How a minibinder meets a HicA toxin

The starting design is a helical minibinder of 78 residues that lays its second and third helices against a bacterial addiction module toxin of the HicA family. All structures and outcomes here are computed rather than measured, so real binding may differ.

Target: MSSVSGRDLARVLEKHGWQLKRIHGSHHIYGKEGSIVRLSVPVHANRPLKRGLMLHLLKQAGLLEKDL

Starting design: DEERAEKLFEFLKKIFDKSGFGKNEEVKDSVFGQVKLHLEEEDDREGAKDLVEEQLEVLAAQGDPNAEELLEEFKKLQ

This is the structural model for those sequences.
């Protein structure tokens, strides 16, 4: 099945109103207007995210795996 | 691994006890989960540290007087 990279997740986050706030090395940090929650997405070219981290970030963004 | 994470989790607990984040269970769960998973799945202490610093900076920008002190304290642990 599909693997999901940090770049893929970042693209989906941006589609759903999350904005890149800061980059720390390979970590792209996203925020959304009206929320103090920040999401740290590890971006290493096309390297797949580990499933636990991917699912947690989706949950925090109010998204499901199907939204990828 | 878990021993190295212990200091970061202790500081995270201090943040939640002293700042407005401790009253927001959604933010608390988000930060704890991200720190845990960056450490355990990605073996990425820097990513976990970067997230904690960012959350402190967000709180400080909203005027929480404890957040600036905690941010300075956190930077000393680097």

Binder helix 2 runs along the target helix bearing G52, L53 and H56, while binder Q34 and H38 hydrogen-bond to the target backbone around S40. Helix 3 crosses the target's strands, offering acidic side chains to target R22 and R38. Each mutant is made from and compared with the reference, the best design so far, and its mutations are carried forward only if it becomes the new reference.

1. Problem: If binder position 42 goes from E to Y, does the mutant lose grip on the target? Solution: No, its grip is predicted to tighten, and it becomes the reference. This helix 2 residue gives up a salt bridge to target R47, keeps its contact with L53 and its hydrogen bond to the K50 backbone, and now rests against P42 and K50. The ring's extra packing seems to outweigh the lost charge pair.

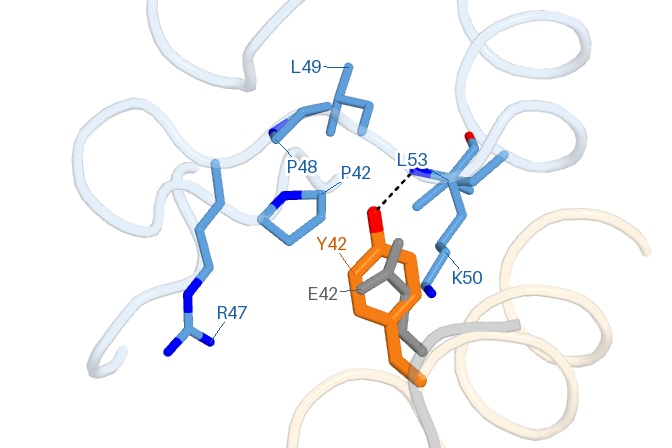
E to Y at position 42, with the old side chain gray, the new one orange, and target residues including P42, R47, K50 and L53 blue. Here and below, any dashes link polar atoms that lie close in one sampled model; only those that persist from model to model count as bonds in the text.

2. Problem: Does E to K at position 57 gain or lose affinity? Solution: Neither; predicted affinity is about the same. On helix 3, a salt bridge with target R22 gives way to two neighboring positive charges. That would ordinarily be unfavorable, so this pairing probably contributes little.

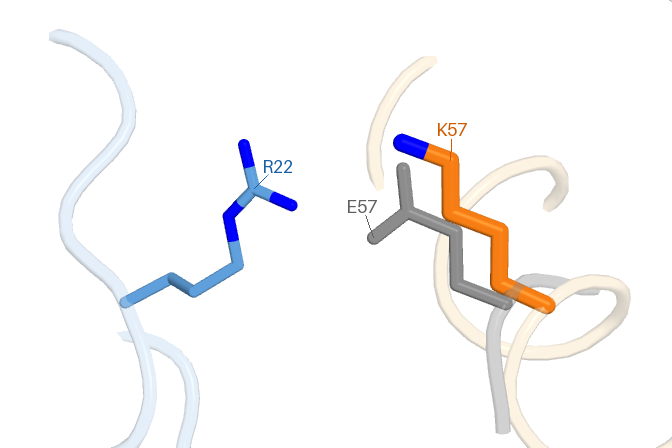
E to K at position 57, beside target R22.

3. Problem: Is a mutant with Q to L at position 34, G to H at 47, L to E at 51 and Q to L at 55 better, worse or tied? Solution: Far worse in the prediction, with no reliable placement on the target. In the reference, both glutamines hydrogen-bond to the target backbone, binder L51 lies against target R38 and S40, and binder G47 grazes target H27 and S40. Leucine side chains cannot make those bonds and histidine may crowd the site, but no single mutation can be blamed.

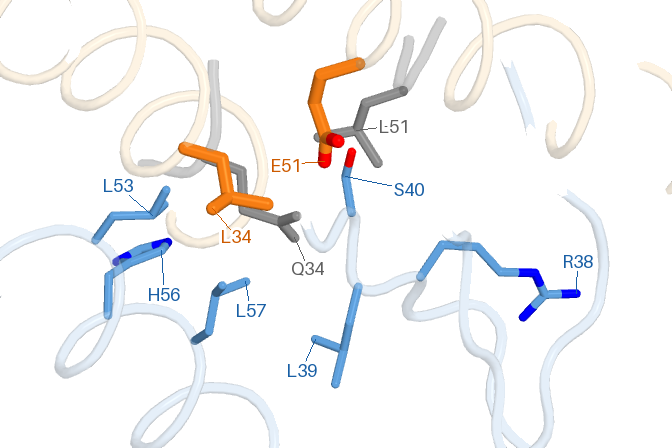
Q to L at position 34 and L to E at 51, with target R38, L39, S40, L53, H56 and L57.

4. Problem: Is the interaction likely to be reinforced by E to A at position 68? Solution: No, it is predicted to stay much as it is. Neither side chain makes lasting contact with the target from this spot on helix 4, which probably explains the tie.

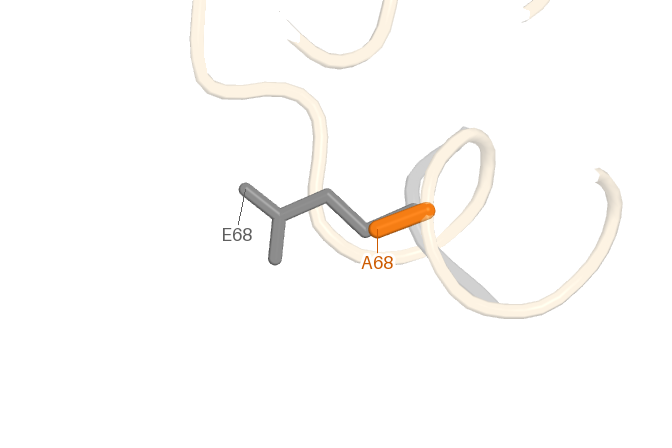
E to A at position 68, with no target residue near enough to draw.

5. Problem: Would H to F at position 38 loosen the binder's grip? Solution: No, the modelled grip stays about the same. Phenylalanine loses histidine's hydrogen bond to the target S40 backbone but still touches S40, P42 and L53, and adds H27. Wider packing may offset the missing bond.

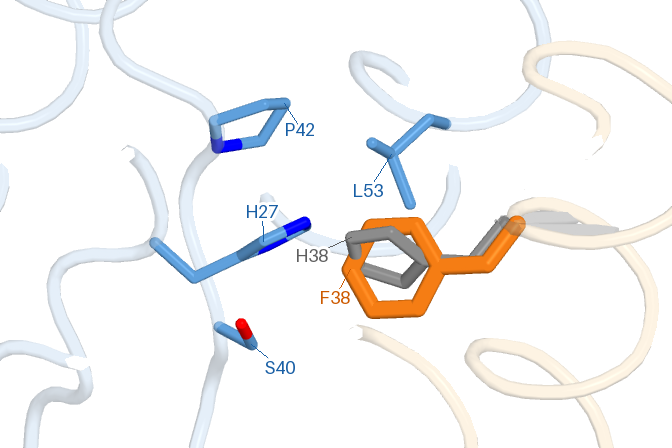
H to F at position 38, among target H27, S40, P42 and L53.

6. Problem: Does affinity rise or fall with D to E at position 29? Solution: Neither; computed affinity is essentially unchanged. Aspartate only brushes target H56, whereas the longer glutamate reaches from helix 2 to form a salt bridge with target K59. Competition from water may limit what that bridge is worth.

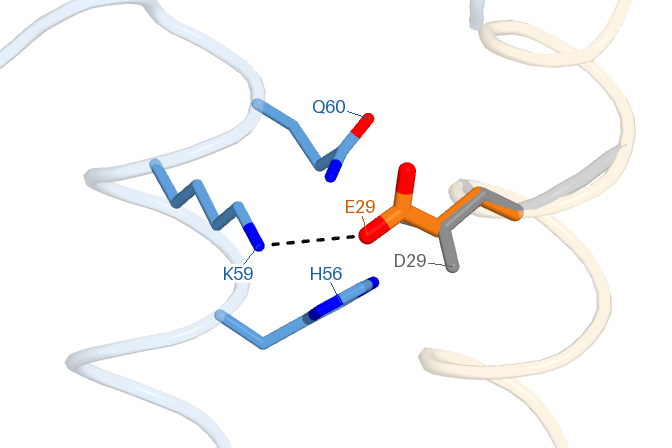
D to E at position 29, near target H56, K59 and Q60.

7. Problem: Which tag fits D to I at position 50: better, worse or tie? Solution: A predicted tie. On helix 3, aspartate touches target H24, while isoleucine also reaches H27 and I29, and binder E46 now meets target H27. The added contacts bring no evident benefit.

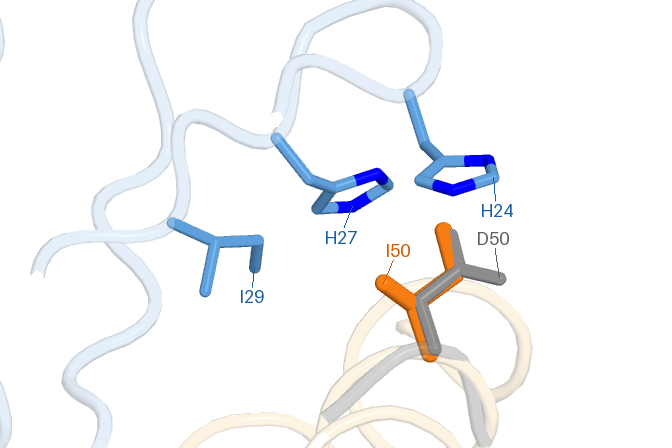
D to I at position 50, with target H24, H27 and I29.

8. Problem: Are H to W at position 38, Y to I at 42, G to H at 47 and E to Y at 54 likely to reinforce the interaction? Solution: No, they are predicted to undermine it severely, leaving no dependable bound arrangement. The mutant removes the charge that pairs binder E54 with target R22 and R38, and the ring covering target P42, K50 and L53. It also adds bulk at two positions near target S40. Any of these could contribute.

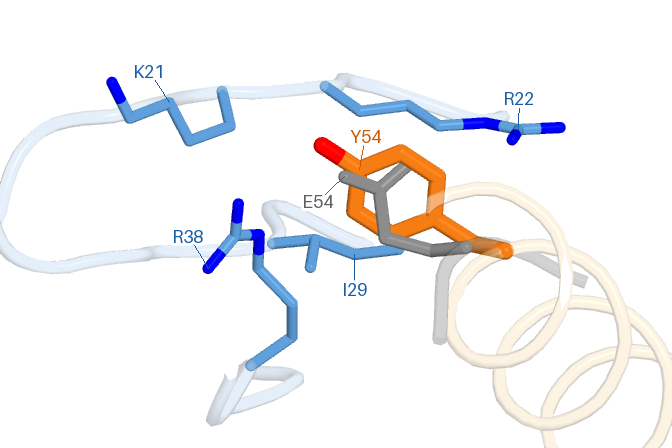
E to Y at position 54, with target K21, R22, I29 and R38.

9. Problem: If D to E at position 29, H to F at 38, D to I at 50 and E to K at 57 are combined, does the binder lose grip? Solution: No, its predicted grip tightens, and all four join the reference. Binder E29 pairs with target K59, F38 adds contact with target H27, I50 touches target H24, and K57 sits near the like charge of target R22. Binder E54 also leaves target R38 and hydrogen-bonds to H24. Each mutation ties alone, so small effects may be adding up, with none earning the credit.

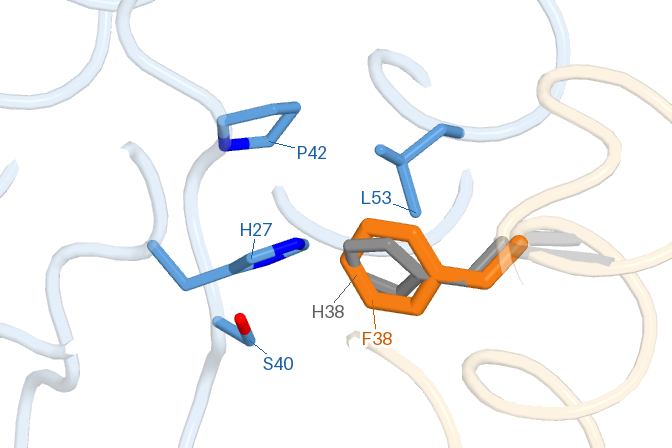
H to F at position 38 in the combined mutant, with target H27, S40, P42 and L53.

10. Problem: Does G to T at position 47 gain or lose affinity? Solution: It is predicted to lose affinity. Glycine scarcely reaches target H27, while threonine presses against it and forms a hydrogen bond, so the contacts alone do not explain the loss. This part of helix 3 may have little room, which would also fit both mutants carrying histidine here.

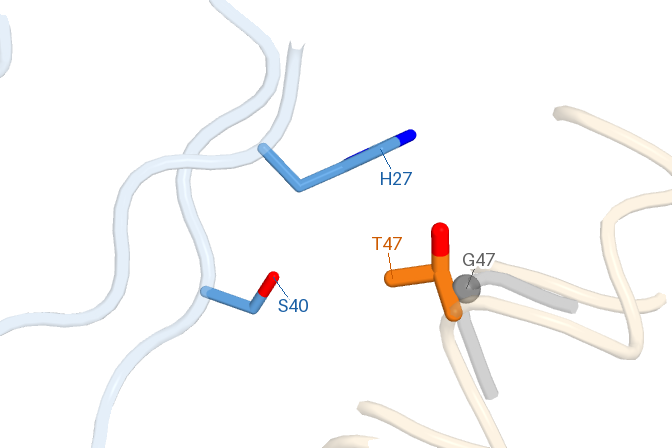
G to T at position 47, beside target H27 and S40.

11. Problem: Is L to F at position 59 better, worse or a tie? Solution: Better by prediction, and it becomes the reference. Both side chains only skim target I36, and binder Q55 loses its hydrogen bond to the target R38 backbone. The contacts do not account for the gain; the ring might help helix 3 settle within the binder.

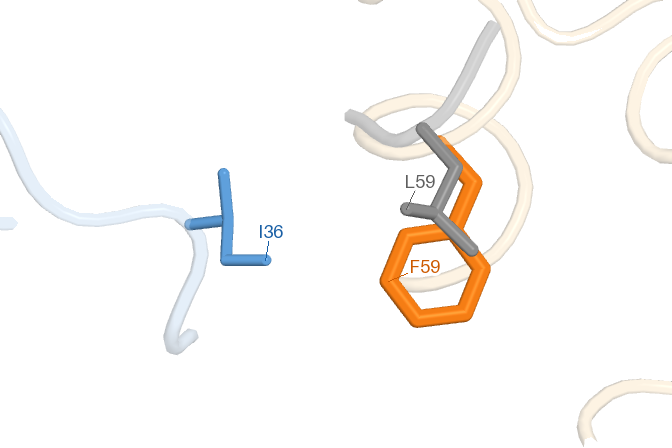
L to F at position 59, near target I36.

12. Problem: Is D to G at position 44 likely to reinforce the interaction? Solution: No, the modelled interaction is greatly undermined. This loop residue loses its hydrogen bond to target H27, and binder E41 loses its hold on the backbone of target G52 and L53. New contacts from binder Q34 to target H56 and binder L51 to target S40 do not compensate. A more flexible loop may unsettle the adjoining end of helix 2.

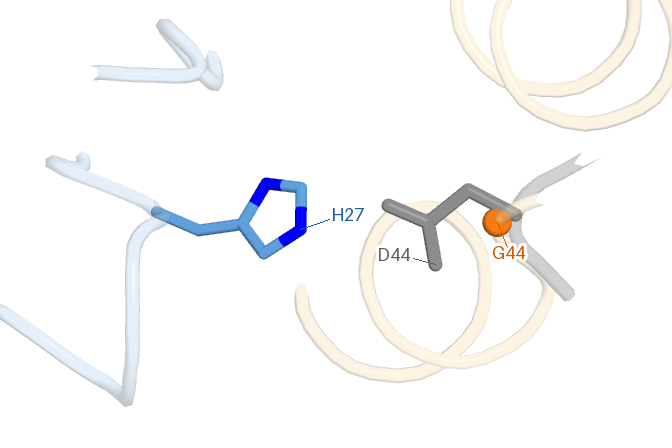
D to G at position 44, beside target H27.

13. Problem: Would F to Y at position 21, N to Y at 24, L to S at 37 and E to Q at 41 cost the binder grip? Solution: Yes, its grip is expected to loosen. In the binder loop, position 21 still meets target I36, while 24 loses its faint touch. S37 keeps target L53 but loses G52 and H56, and Q41 keeps target K50 but lacks the bonds to the G52 and L53 backbone. Binder E54 swaps its bond to target H24 for a bridge to R38. The helix 2 losses are plausible causes, though neither is isolated.

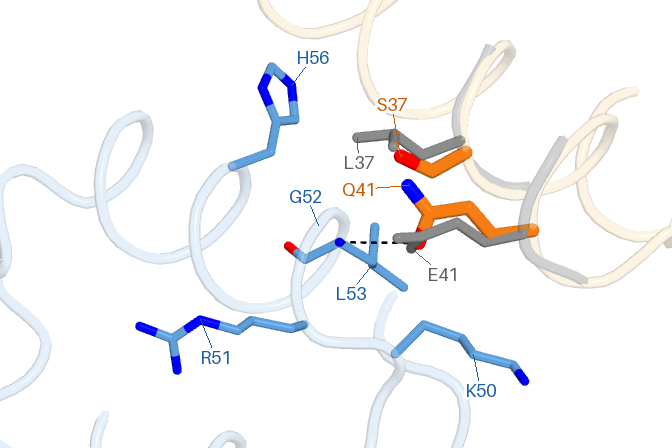
E to Q at position 41 and L to S at 37, with target K50, G52, L53 and H56.

14. Problem: Does S to I at position 30 raise or lower affinity? Solution: It lowers predicted affinity sharply. The residue keeps its backbone hydrogen bond to target H56 and its contact with Q60. Both it and binder Q55 now touch target V37, which binder E26 leaves, and Q55 regains its bond to the target R38 backbone. These shifts hardly explain such a drop, though a branched, nonpolar side chain may fit poorly here.

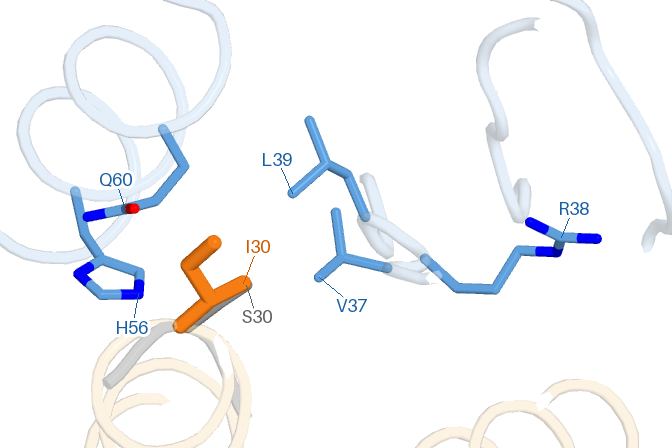
S to I at position 30, with target V37, H56 and Q60.

15. Problem: Do E to P at position 29, Q to M at 34, E to Y at 41 and Y to F at 42 come out better, worse or tied? Solution: Far worse, as computed. P29 drops the salt bridge to target K59 and may distort helix 2. The other three still touch the target but lose hydrogen bonds to its backbone: position 34 to R38 and S40, 41 to G52 and L53, and 42 to K50. Packing seems a poor substitute, though the individual costs are unknown.

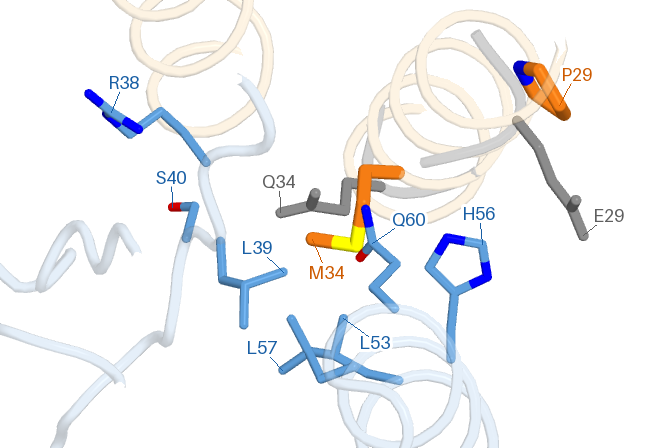
Q to M at position 34 and E to P at 29, with target residues including R38, S40, H56 and Q60.

16. Problem: Is the interaction likely to be reinforced by L to I at position 51? Solution: No, it is expected to stay about the same. Isoleucine keeps leucine's contact with target R38 and adds S40, while binder I50 picks up target H27. Either nonpolar shape appears to fit this part of helix 3.

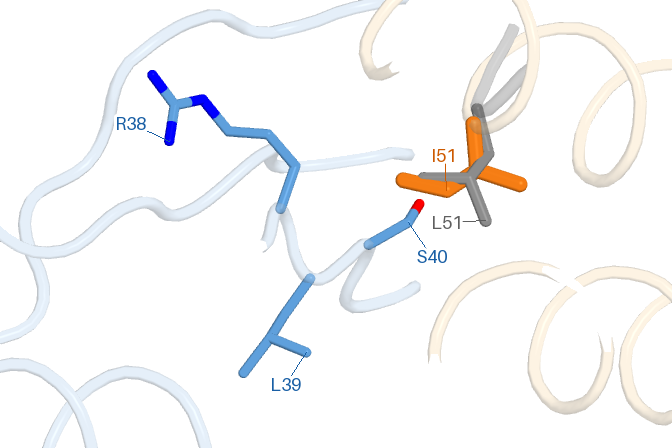
L to I at position 51, with target R38, L39 and S40.

The best design overall is mutant 11, predicted to be far better than the start. It carries D to E at position 29, H to F at 38, E to Y at 42, D to I at 50, E to K at 57 and L to F at 59, and its interface is confidently modelled.

Final design: DEERAEKLFEFLKKIFDKSGFGKNEEVKESVFGQVKLFLEEYDDREGAKILVEEQLKVFAAQGDPNAEELLEEFKKLQ

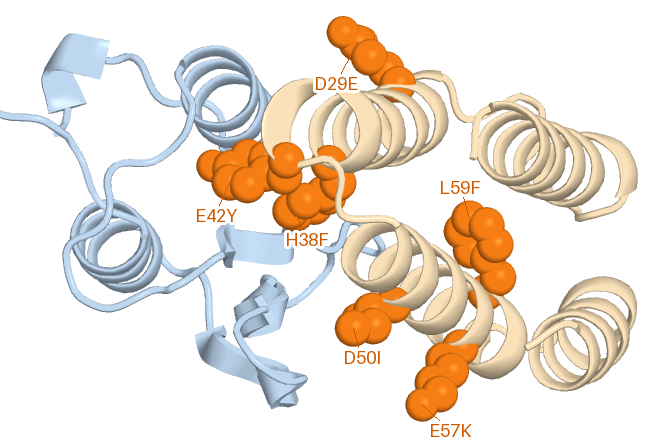
The final complex, with the target pale blue, the binder pale orange and the side chains that differ from the start as orange spheres.

Against this target, the predictions favor hydrogen bonds to its exposed backbone, surrounded by close packing. On binder helix 2, that means glutamine at 34 for target R38 and S40, glutamate at 41 for target G52 and L53, and tyrosine at 42 for target K50, with leucine at 37 and a ring at 38 covering target L53. The following loop favors aspartate at 44 for target H27. On helix 3, the favored design has glutamate at 54 for target R22, glutamine at 55 for the target I36 backbone, nonpolar side chains at 51 and 58, and phenylalanine at 59. Support for positions 34, 37, 41, 54 and 55 comes from contacts and combined mutations, and for 58 from contacts alone.

Binder E29, F38, I50 and K57 are favored as a group, although each ties alone. The predictions argue for keeping serine at 30 and glycine at 47, and for avoiding glycine at 44 or sets of mutations that strip away the bonds to the target backbone.